# Nanobody design against a Poribacteria DUF4377 domain-containing protein

Target: MRFLLIFTLLFLSACGVENPFSSIVGDKEHIEIITIGPYTELCHDAHFERPCMVEYNEDSERWEFFYESIQGFDFEPGFIYTLKVRLEDRGTEIQDVGRYAYHLVELIEKKPAPDDFSYNW

Starting nanobody, numbered sequentially along the chain: QVQLVESGGGLVQAGGSLRLSCAASGYTENVYYMGWFRQAPGKEREGVAAMRLGRNVLLYADSVKGRFTISRDKGKNTVYLQMDSLKPEDTATYYCAAESILPRGSFLYHWGQGTQVTVSS

Predicted structure:
């Protein structure tokens, strides 16, 4: 019993690569619509503090850090963006990168932020 | 650490319904996906349904589309799986899972203990 638990943990640690959620999508193109806020904010990743974009969480109705870049997207401060993006699953075998690479498919909307905009952190 | 607790499993006749619940607790701020997986004896674990928190994306395995509905109680950190028109082949241990992002942009996966669903003919 104790040896099986240790052995299981070692296997998970040694192989810990596969994204179980990708099995629901399969090889299908993963398209999402996201809302990007008008200003970058300092965030912490494992390496250092850096400016990150900020994404609106439609479920919590709050802004949260977006740790990735979006390929093909020219971020201009001062605008709230609605973007259609394609997520490329990079796997988890490459450390120090996010699970998904983001590719801009369509800029749906680019609107000026209100003058009194705040993320309300 | 995110903790997941499933409930709502049981024995039901074919054609019946069950509703599974997954309560998430602990540090849940950076949870990106929550979903349901199942494993029948002698079979590999398979994805059933998932939701991308904050982006209103719902995903289903083909075998359950139109019969199962994933949903969330906004504000209670609880994800549900409504299972209708149950078939004997839906018999399995059902696991809740979550994907969270670490500060460096990599992902961590969390699993519940599982709840048994048995569909009799």
């Amino acid at each position: 019993m104790r040896f099986l638990l240790i052995f299981t943990l070692l296997f998970l640690s040694a192989c810990g690569v596969e994204n179980p959620f990708s099995s629901i999508v399969g090889d299908k193109e993963h398209i999402e619509i996201i809302t990007i806020g008008p200003y970058t904010e300092l965030c912490h990743d494992a390496h250092f503090e850096r400016p990150c974009m900020v994404e609106y969480n439609e479920d919590s109705e709050r802004w949260e850090f977006f740790y990735e870049s979006i390929q093909g997207f020219d971020f201009e401060p001062g605008f709230i963006y609605t973007l259609k993006v394609r997520l490329e699953d990079r796997g988890t075998e490459i450390q120090d990168v996010g699970r998904y690479a983001y590719h801009l498919v369509e800029l749906i909307e680019k609107k000026p932020a209100p003058d009194d905009f705040s993320y309300n952190w | 650490q995110v903790q997941l607790v499933e409930s709502g499993g049981g024995l039901v006749q074919a054609g019946g319904s069950l509703r599974l619940s997954c309560a998430a607790s602990g540090y849940t701020e950076n949870v990106y996906y929550m979903g349901w997986f199942r494993q029948a004896p002698g079979k590999e674990r398979e994805g059933v349904a998932a939701m991308r928190l904050g982006r209103n994306v719902l995903l289903y395995a083909d075998s359950v589309k139109g019969r199962f509905t994933i949903s969330r109680d906004k504000g209670k950190n609880t994800v549900y799986l409504q299972m209708d028109s149950l078939k004997p082949e839906d018999t399995a241990t059902y696991y809740c899972a979550a994907e969270s992002i670490l500060p460096r942009g990599s992902f961590l996966y969390h699993w519940g203990q599982g709840t048994q669903v048995t569909v009799s003919s």

Every structure and binding effect described here is a computed prediction, not a measurement.

## Step 1: Y33->Q

Carrying Y33->Q in CDR1, the binder is predicted to bind better than the starting design. Glutamine keeps tyrosine's contact with target F21 but gives up its hydrogen bonds to H30 and E32. Binder R52 takes over both partners, forming a salt bridge with E32, so the smaller side chain may be making room for the arginine. The swap is kept.

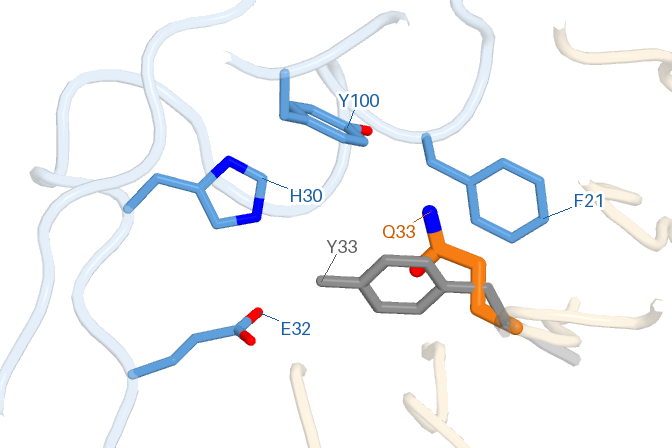
Y33->Q near target F21, H30 and E32, with the old side chain gray, the new one orange and target residues blue. The close-ups each come from a single predicted structure, whose polar contacts are dashed; the text follows the consensus of the predictions, so the two can differ.

## Step 2: G54->K, R104->S, F107->Y

These swaps, applied together, yield a binder predicted to be about equivalent to the best design so far. In CDR2, K54 adds salt bridges to target E55 and E64. In CDR3, S104 drops arginine's bridge to target D96, while Y107 stays against R99 and also reaches Y100. Gains and losses may cancel, and none of the swaps is kept.

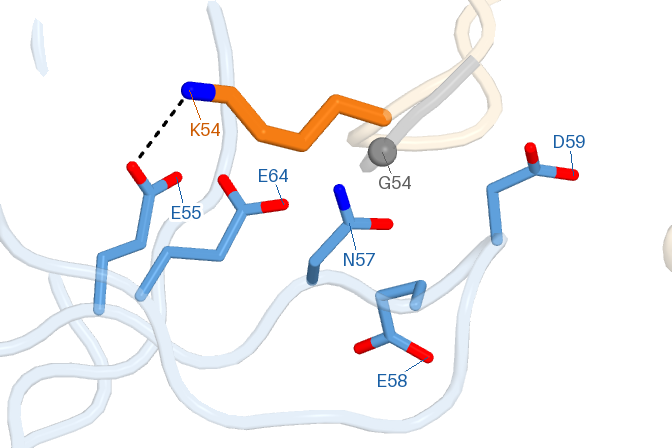
G54->K with target E55, N57, E58, D59 and E64.

## Step 3: G54->K, R55->G, R104->S

This variant is expected to lose affinity and is dropped. Binder R55 bridges target E32 and E55 and touches I34 and Y102, all of which glycine gives up. K54 reaches E55, but the pose shifts and binder R52 also loses E32. That acid is left short of positive partners, a plausible cause of the decline.

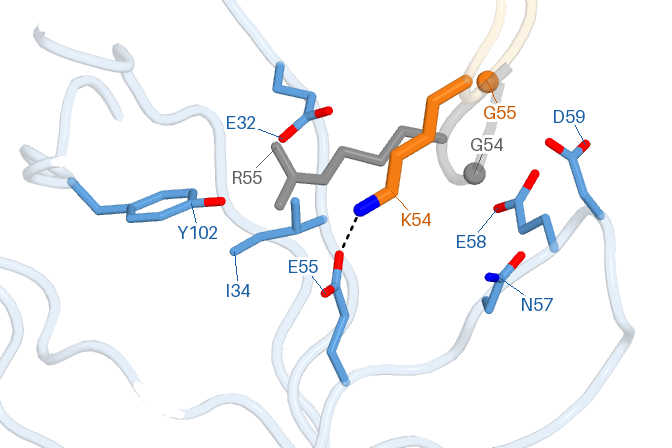
R55->G and G54->K near target E32, I34, E55 and Y102.

## Step 4: R52->S, R55->A, R104->K

Here's what these swaps do: they sharply lower predicted affinity. The variant cannot be placed reliably on the target and is discarded. Serine and alanine remove both CDR2 arginines that pair with target E32, which seems more disruptive than the charge-preserving swap at binder 104, though the effects are not separated.

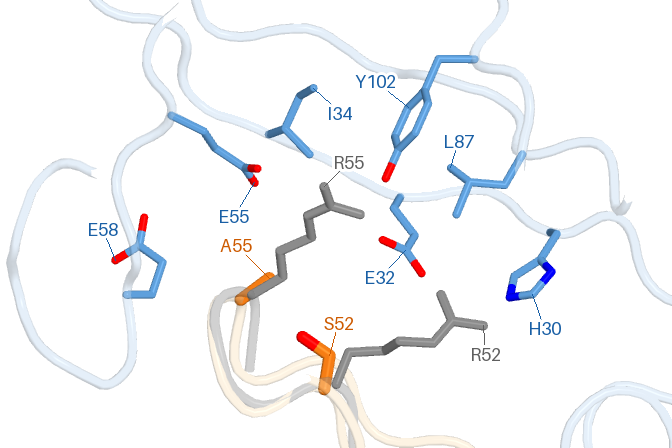
R55->A and R52->S laid onto the earlier pose, near target H30, E32 and E55.

## Step 5: R55->G, F107->Y

Carrying R55->G and F107->Y, the binder is predicted to bind far worse, with no dependable pose. Binder Y107, replacing a phenylalanine against target R99, was tolerated in step 2. Suspicion therefore falls on removing R55 with no new positive charge to meet target E32 and E55. Neither swap is kept.

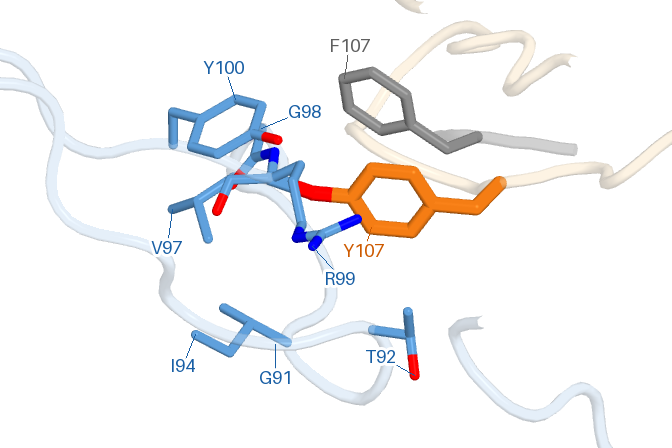
F107->Y with target G98, R99 and Y100.

## Step 6: Y32->R, G54->K, R55->G

This trio, applied to the binder, yields tighter predicted binding, and all three swaps carry forward. In CDR1, Y32 rested against target Y100, whereas R32 forms a salt bridge with target E32 and a hydrogen bond to Y102. K54 bridges target E55 and bonds backbone to backbone with I33. Together they appear to take over the work of binder R55, which would explain why glycine is affordable here, unlike in steps 3 and 5. The pose also shifts, and binder G105 gains a backbone hydrogen bond with target R90.

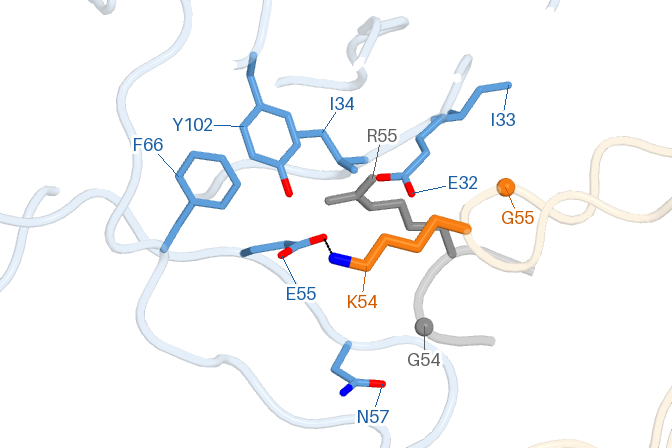
R55->G and G54->K near target E32, I33, E55 and Y102.

## Step 7: I101->E, L102->G

The I101->E, L102->G variant is expected to lose much of its affinity and is set aside. In CDR3, I101 lies against target Y100, and the L102 backbone hydrogen-bonds to it. Glutamate puts a charge at a hydrophobic contact and glycine may loosen the loop, but no reliable pose emerges to tell these apart.

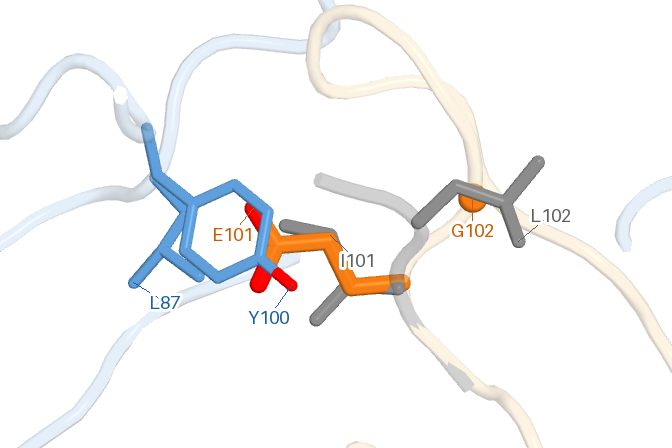
I101->E and L102->G laid onto the earlier pose, beside target L87 and Y100.

## Step 8: E29->S, I101->L, F107->Y

Here's what this combination does: it greatly lowers predicted affinity and leaves the pose uncertain, so it is dropped. Binder E29 has no steady target contact to lose. Leucine changes the shape presented to target Y100, and binder F107 now sits among target H30, L87 and D89, where an added hydroxyl may fit less easily than in step 2. Either could be responsible.

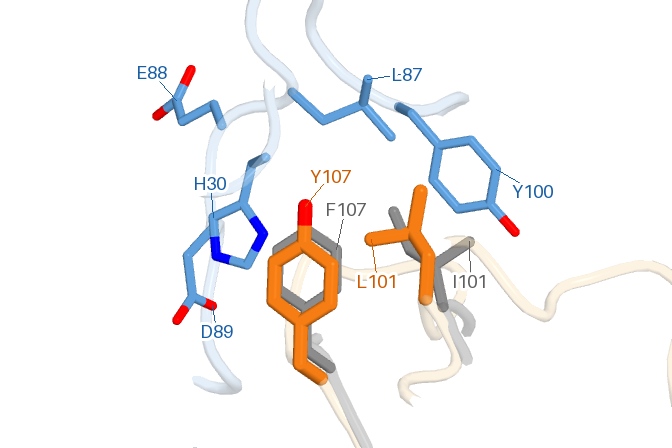
F107->Y and I101->L laid onto the earlier pose, near target H30, L87, D89 and Y100.

## Step 9: G105->S

Carrying only G105->S, the binder is predicted to bind far worse, and no convincing complex forms in the model. This CDR3 glycine bonds backbone to backbone with target R90. Even a small side chain may crowd that approach or disfavor the loop shape it needs. Glycine stays.

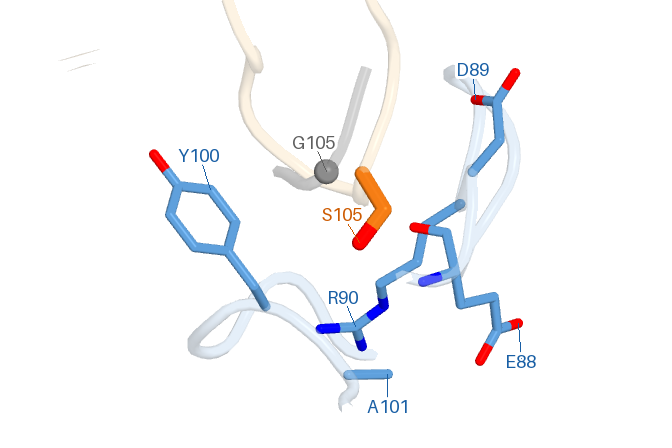
G105->S laid onto the earlier pose, near target D89 and R90.

## Step 10: R52->K

R52->K, applied alone, yields a much looser binder in the prediction. Arginine lies along target H30, I31 and E32, bonding to the I31 backbone and bridging E32. Lysine still touches I31 but bonds to the target K28 backbone instead and loses the bridge. Binder K54 also loses its bond to target I33. Arginine stays, its broad guanidinium group apparently supplying more than charge.

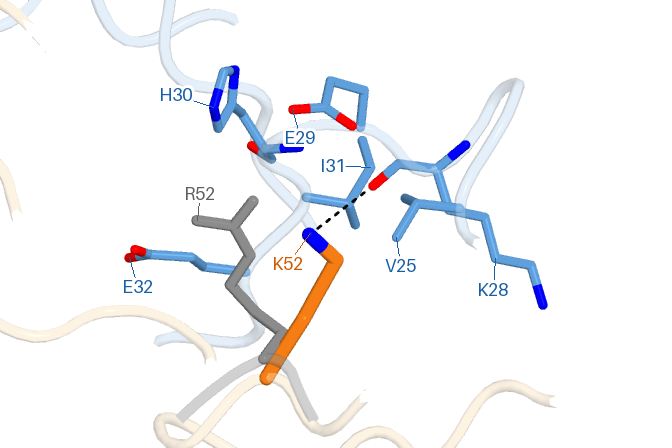
R52->K with target K28, H30, I31 and E32.

## Step 11: R32->K

The R32->K variant is expected to lose affinity heavily, and its placement is unreliable. Binder R32 engages both target E32 and Y102. Lysine keeps the charge, but its shorter side chain and single amino group probably cannot serve both partners. Arginine is retained.

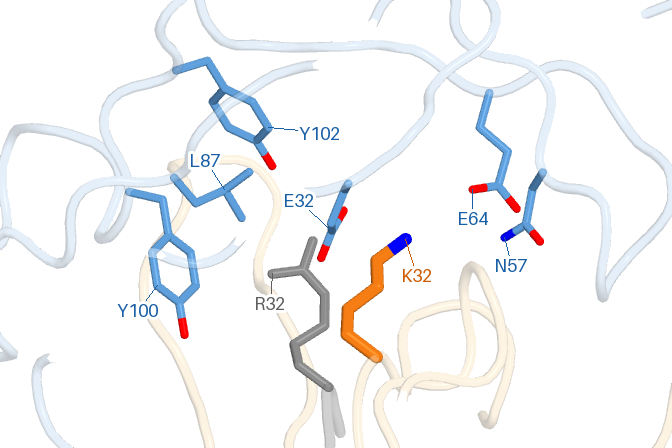
R32->K with target E32, Y100 and Y102.

## Step 12: R52->L, L102->Q, F107->V

Here's what these swaps do to predicted affinity: they lower it steeply, and none is kept. L52 only grazes target H30 and cannot bridge E32. Q102 loses the backbone bond to target Y100, and V107 leaves target H30, L87 and D89 for R99 and Y100. Binder R32, K54 and G105 lose hydrogen bonds too. Step 10 suggests that losing R52 could suffice, though the other swaps may contribute.

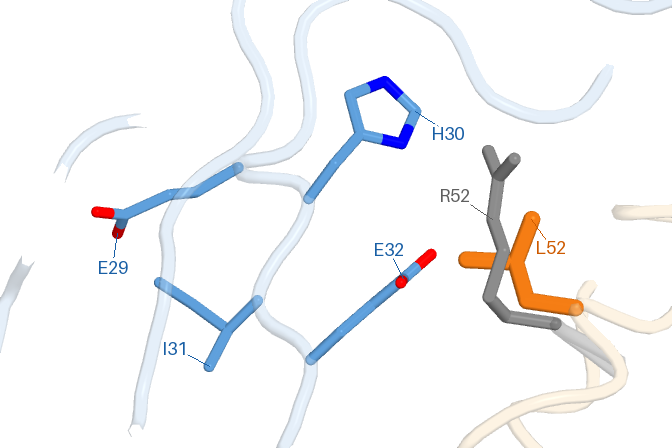
R52->L with target H30, I31 and E32.

## Step 13: V57->I, L102->E

Carrying V57->I and L102->E, the binder is predicted to bind far better, and both swaps carry forward. In CDR2, valine only brushes target I33, while the larger isoleucine settles against I31, a good hydrophobic match. Binder Y109 also gains a backbone hydrogen bond with target G16. E102 makes little contact with target Y100, so the contacts do not explain any benefit from it. Neither swap can take the credit alone.

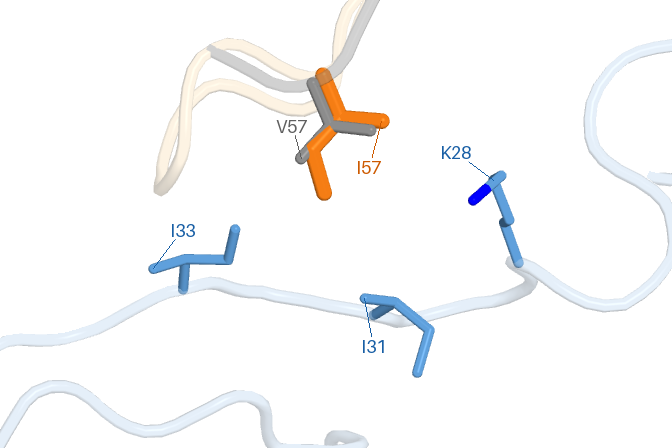
V57->I with target K28, I31 and I33.

## Step 14: K54->F

K54->F, applied to this binder, yields much weaker predicted binding and no trustworthy pose. Lysine lies along target E32 and bridges E55. Phenylalanine offers these acids a bulky, uncharged ring, which likely suits them poorly. Lysine stays.

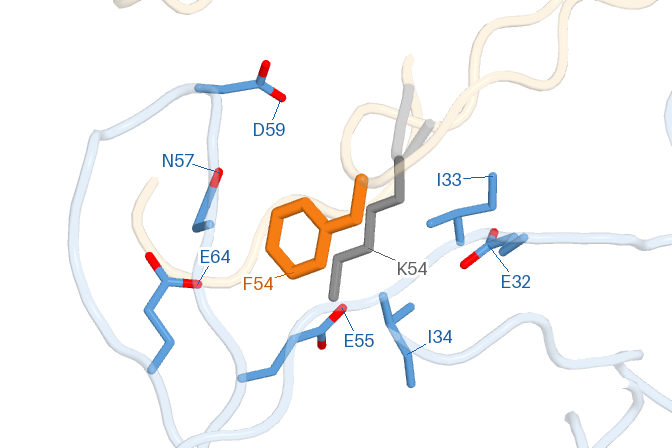
K54->F with target E32, I33 and E55.

## Step 15: E99->Y, E102->L, S106->T

This CDR3 variant is expected to lose a great deal of affinity and is discarded. Y99 keeps the contacts with target F21 and H30 and removes a negative charge near target E29, which looks favorable. However, T106 loses serine's hydrogen bond to the target G91 backbone, the pose shifts, and binder R32 and R52 lose their bonds to target Y102 and I31. Position 102 barely reaches the target with either residue. Which swap unsettles the interface is unresolved.

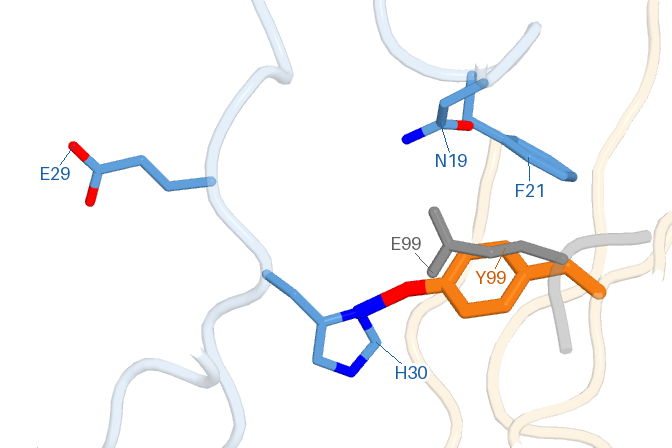
E99->Y with target N19, F21, E29 and H30.

## Step 16: G35->N

Here's what G35->N does: it cuts predicted affinity sharply and leaves the binder without a credible pose. G35, at the end of CDR1, only just touches target F21. Asparagine probably intrudes on the space that ring occupies, so glycine is retained.

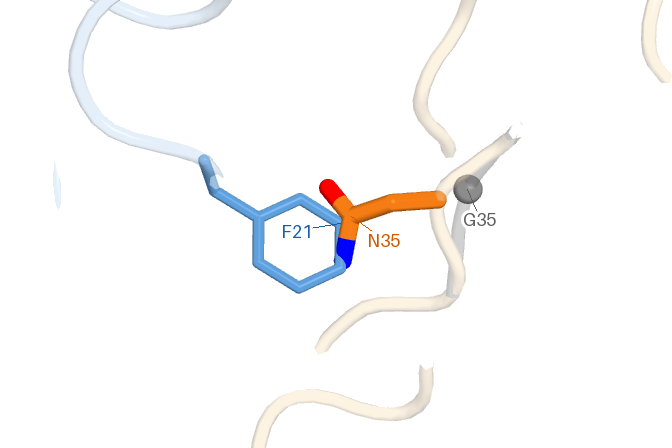
G35->N laid onto the earlier pose, beside target F21.

## Step 17: I101->P

Carrying I101->P, the binder is predicted to bind far worse, and its pose is unresolved. Isoleucine rests against target L87 and Y100. Proline has less reach and constrains the backbone, so it may both lose that contact and distort CDR3. Isoleucine stays.

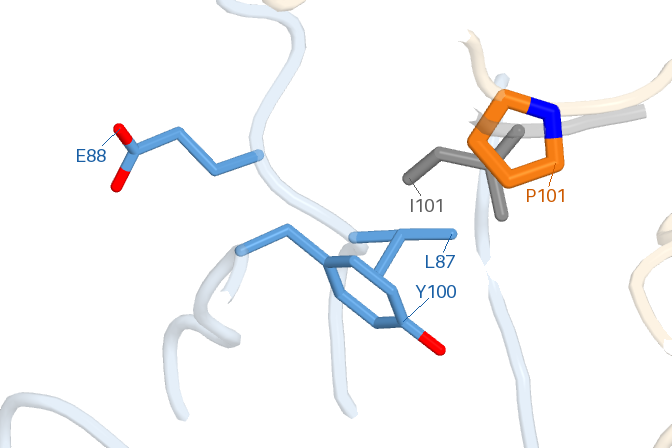
I101->P laid onto the earlier pose, near target L87 and Y100.

## The resulting design

The best design overall comes from step 13 and carries Y32->R, Y33->Q, G54->K, R55->G, V57->I and L102->E. It is predicted to bind far better than the starting nanobody, with a confidently modelled interface.

Final sequence: QVQLVESGGGLVQAGGSLRLSCAASGYTENVRQMGWFRQAPGKEREGVAAMRLKGNILLYADSVKGRFTISRDKGKNTVYLQMDSLKPEDTATYYCAAESIEPRGSFLYHWGQGTQVTVSS

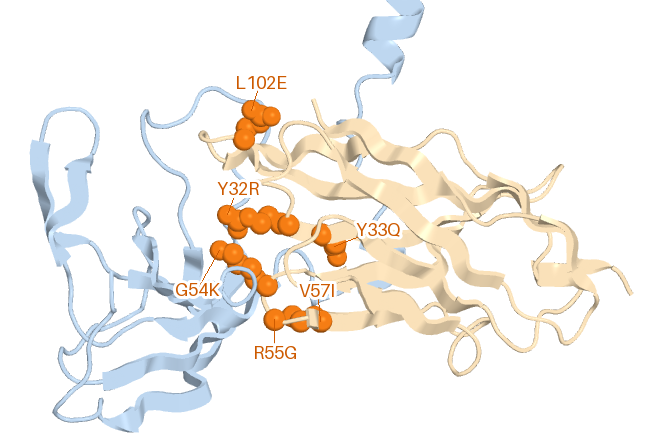
The whole final complex, with the target pale blue, the binder pale orange and side chains that differ from the start as orange spheres.

## What this target wants

The predictions favor well-placed positive charge against target E32 and E55: arginine at binder 32 and 52, and lysine at 54. Lysine substitutes poorly for either arginine, and removing R55 comes out ahead only when R32 and K54 arrive together.

They also favor close hydrophobic contact. Binder I101 and F107 cover target L87, Y100 and H30, and I57 meets target I31, though its gain is inseparable from that of E102. Target P20 and F21 nestle against binder F37, Y109 and their neighbors, with glutamine preferred to tyrosine at 33. That patch is modelled consistently, but those binder aromatics are untested.

In this pose, the predictions argue against adding side chains at binder G35 or G105, putting an aromatic ring at 54, or putting proline at 101.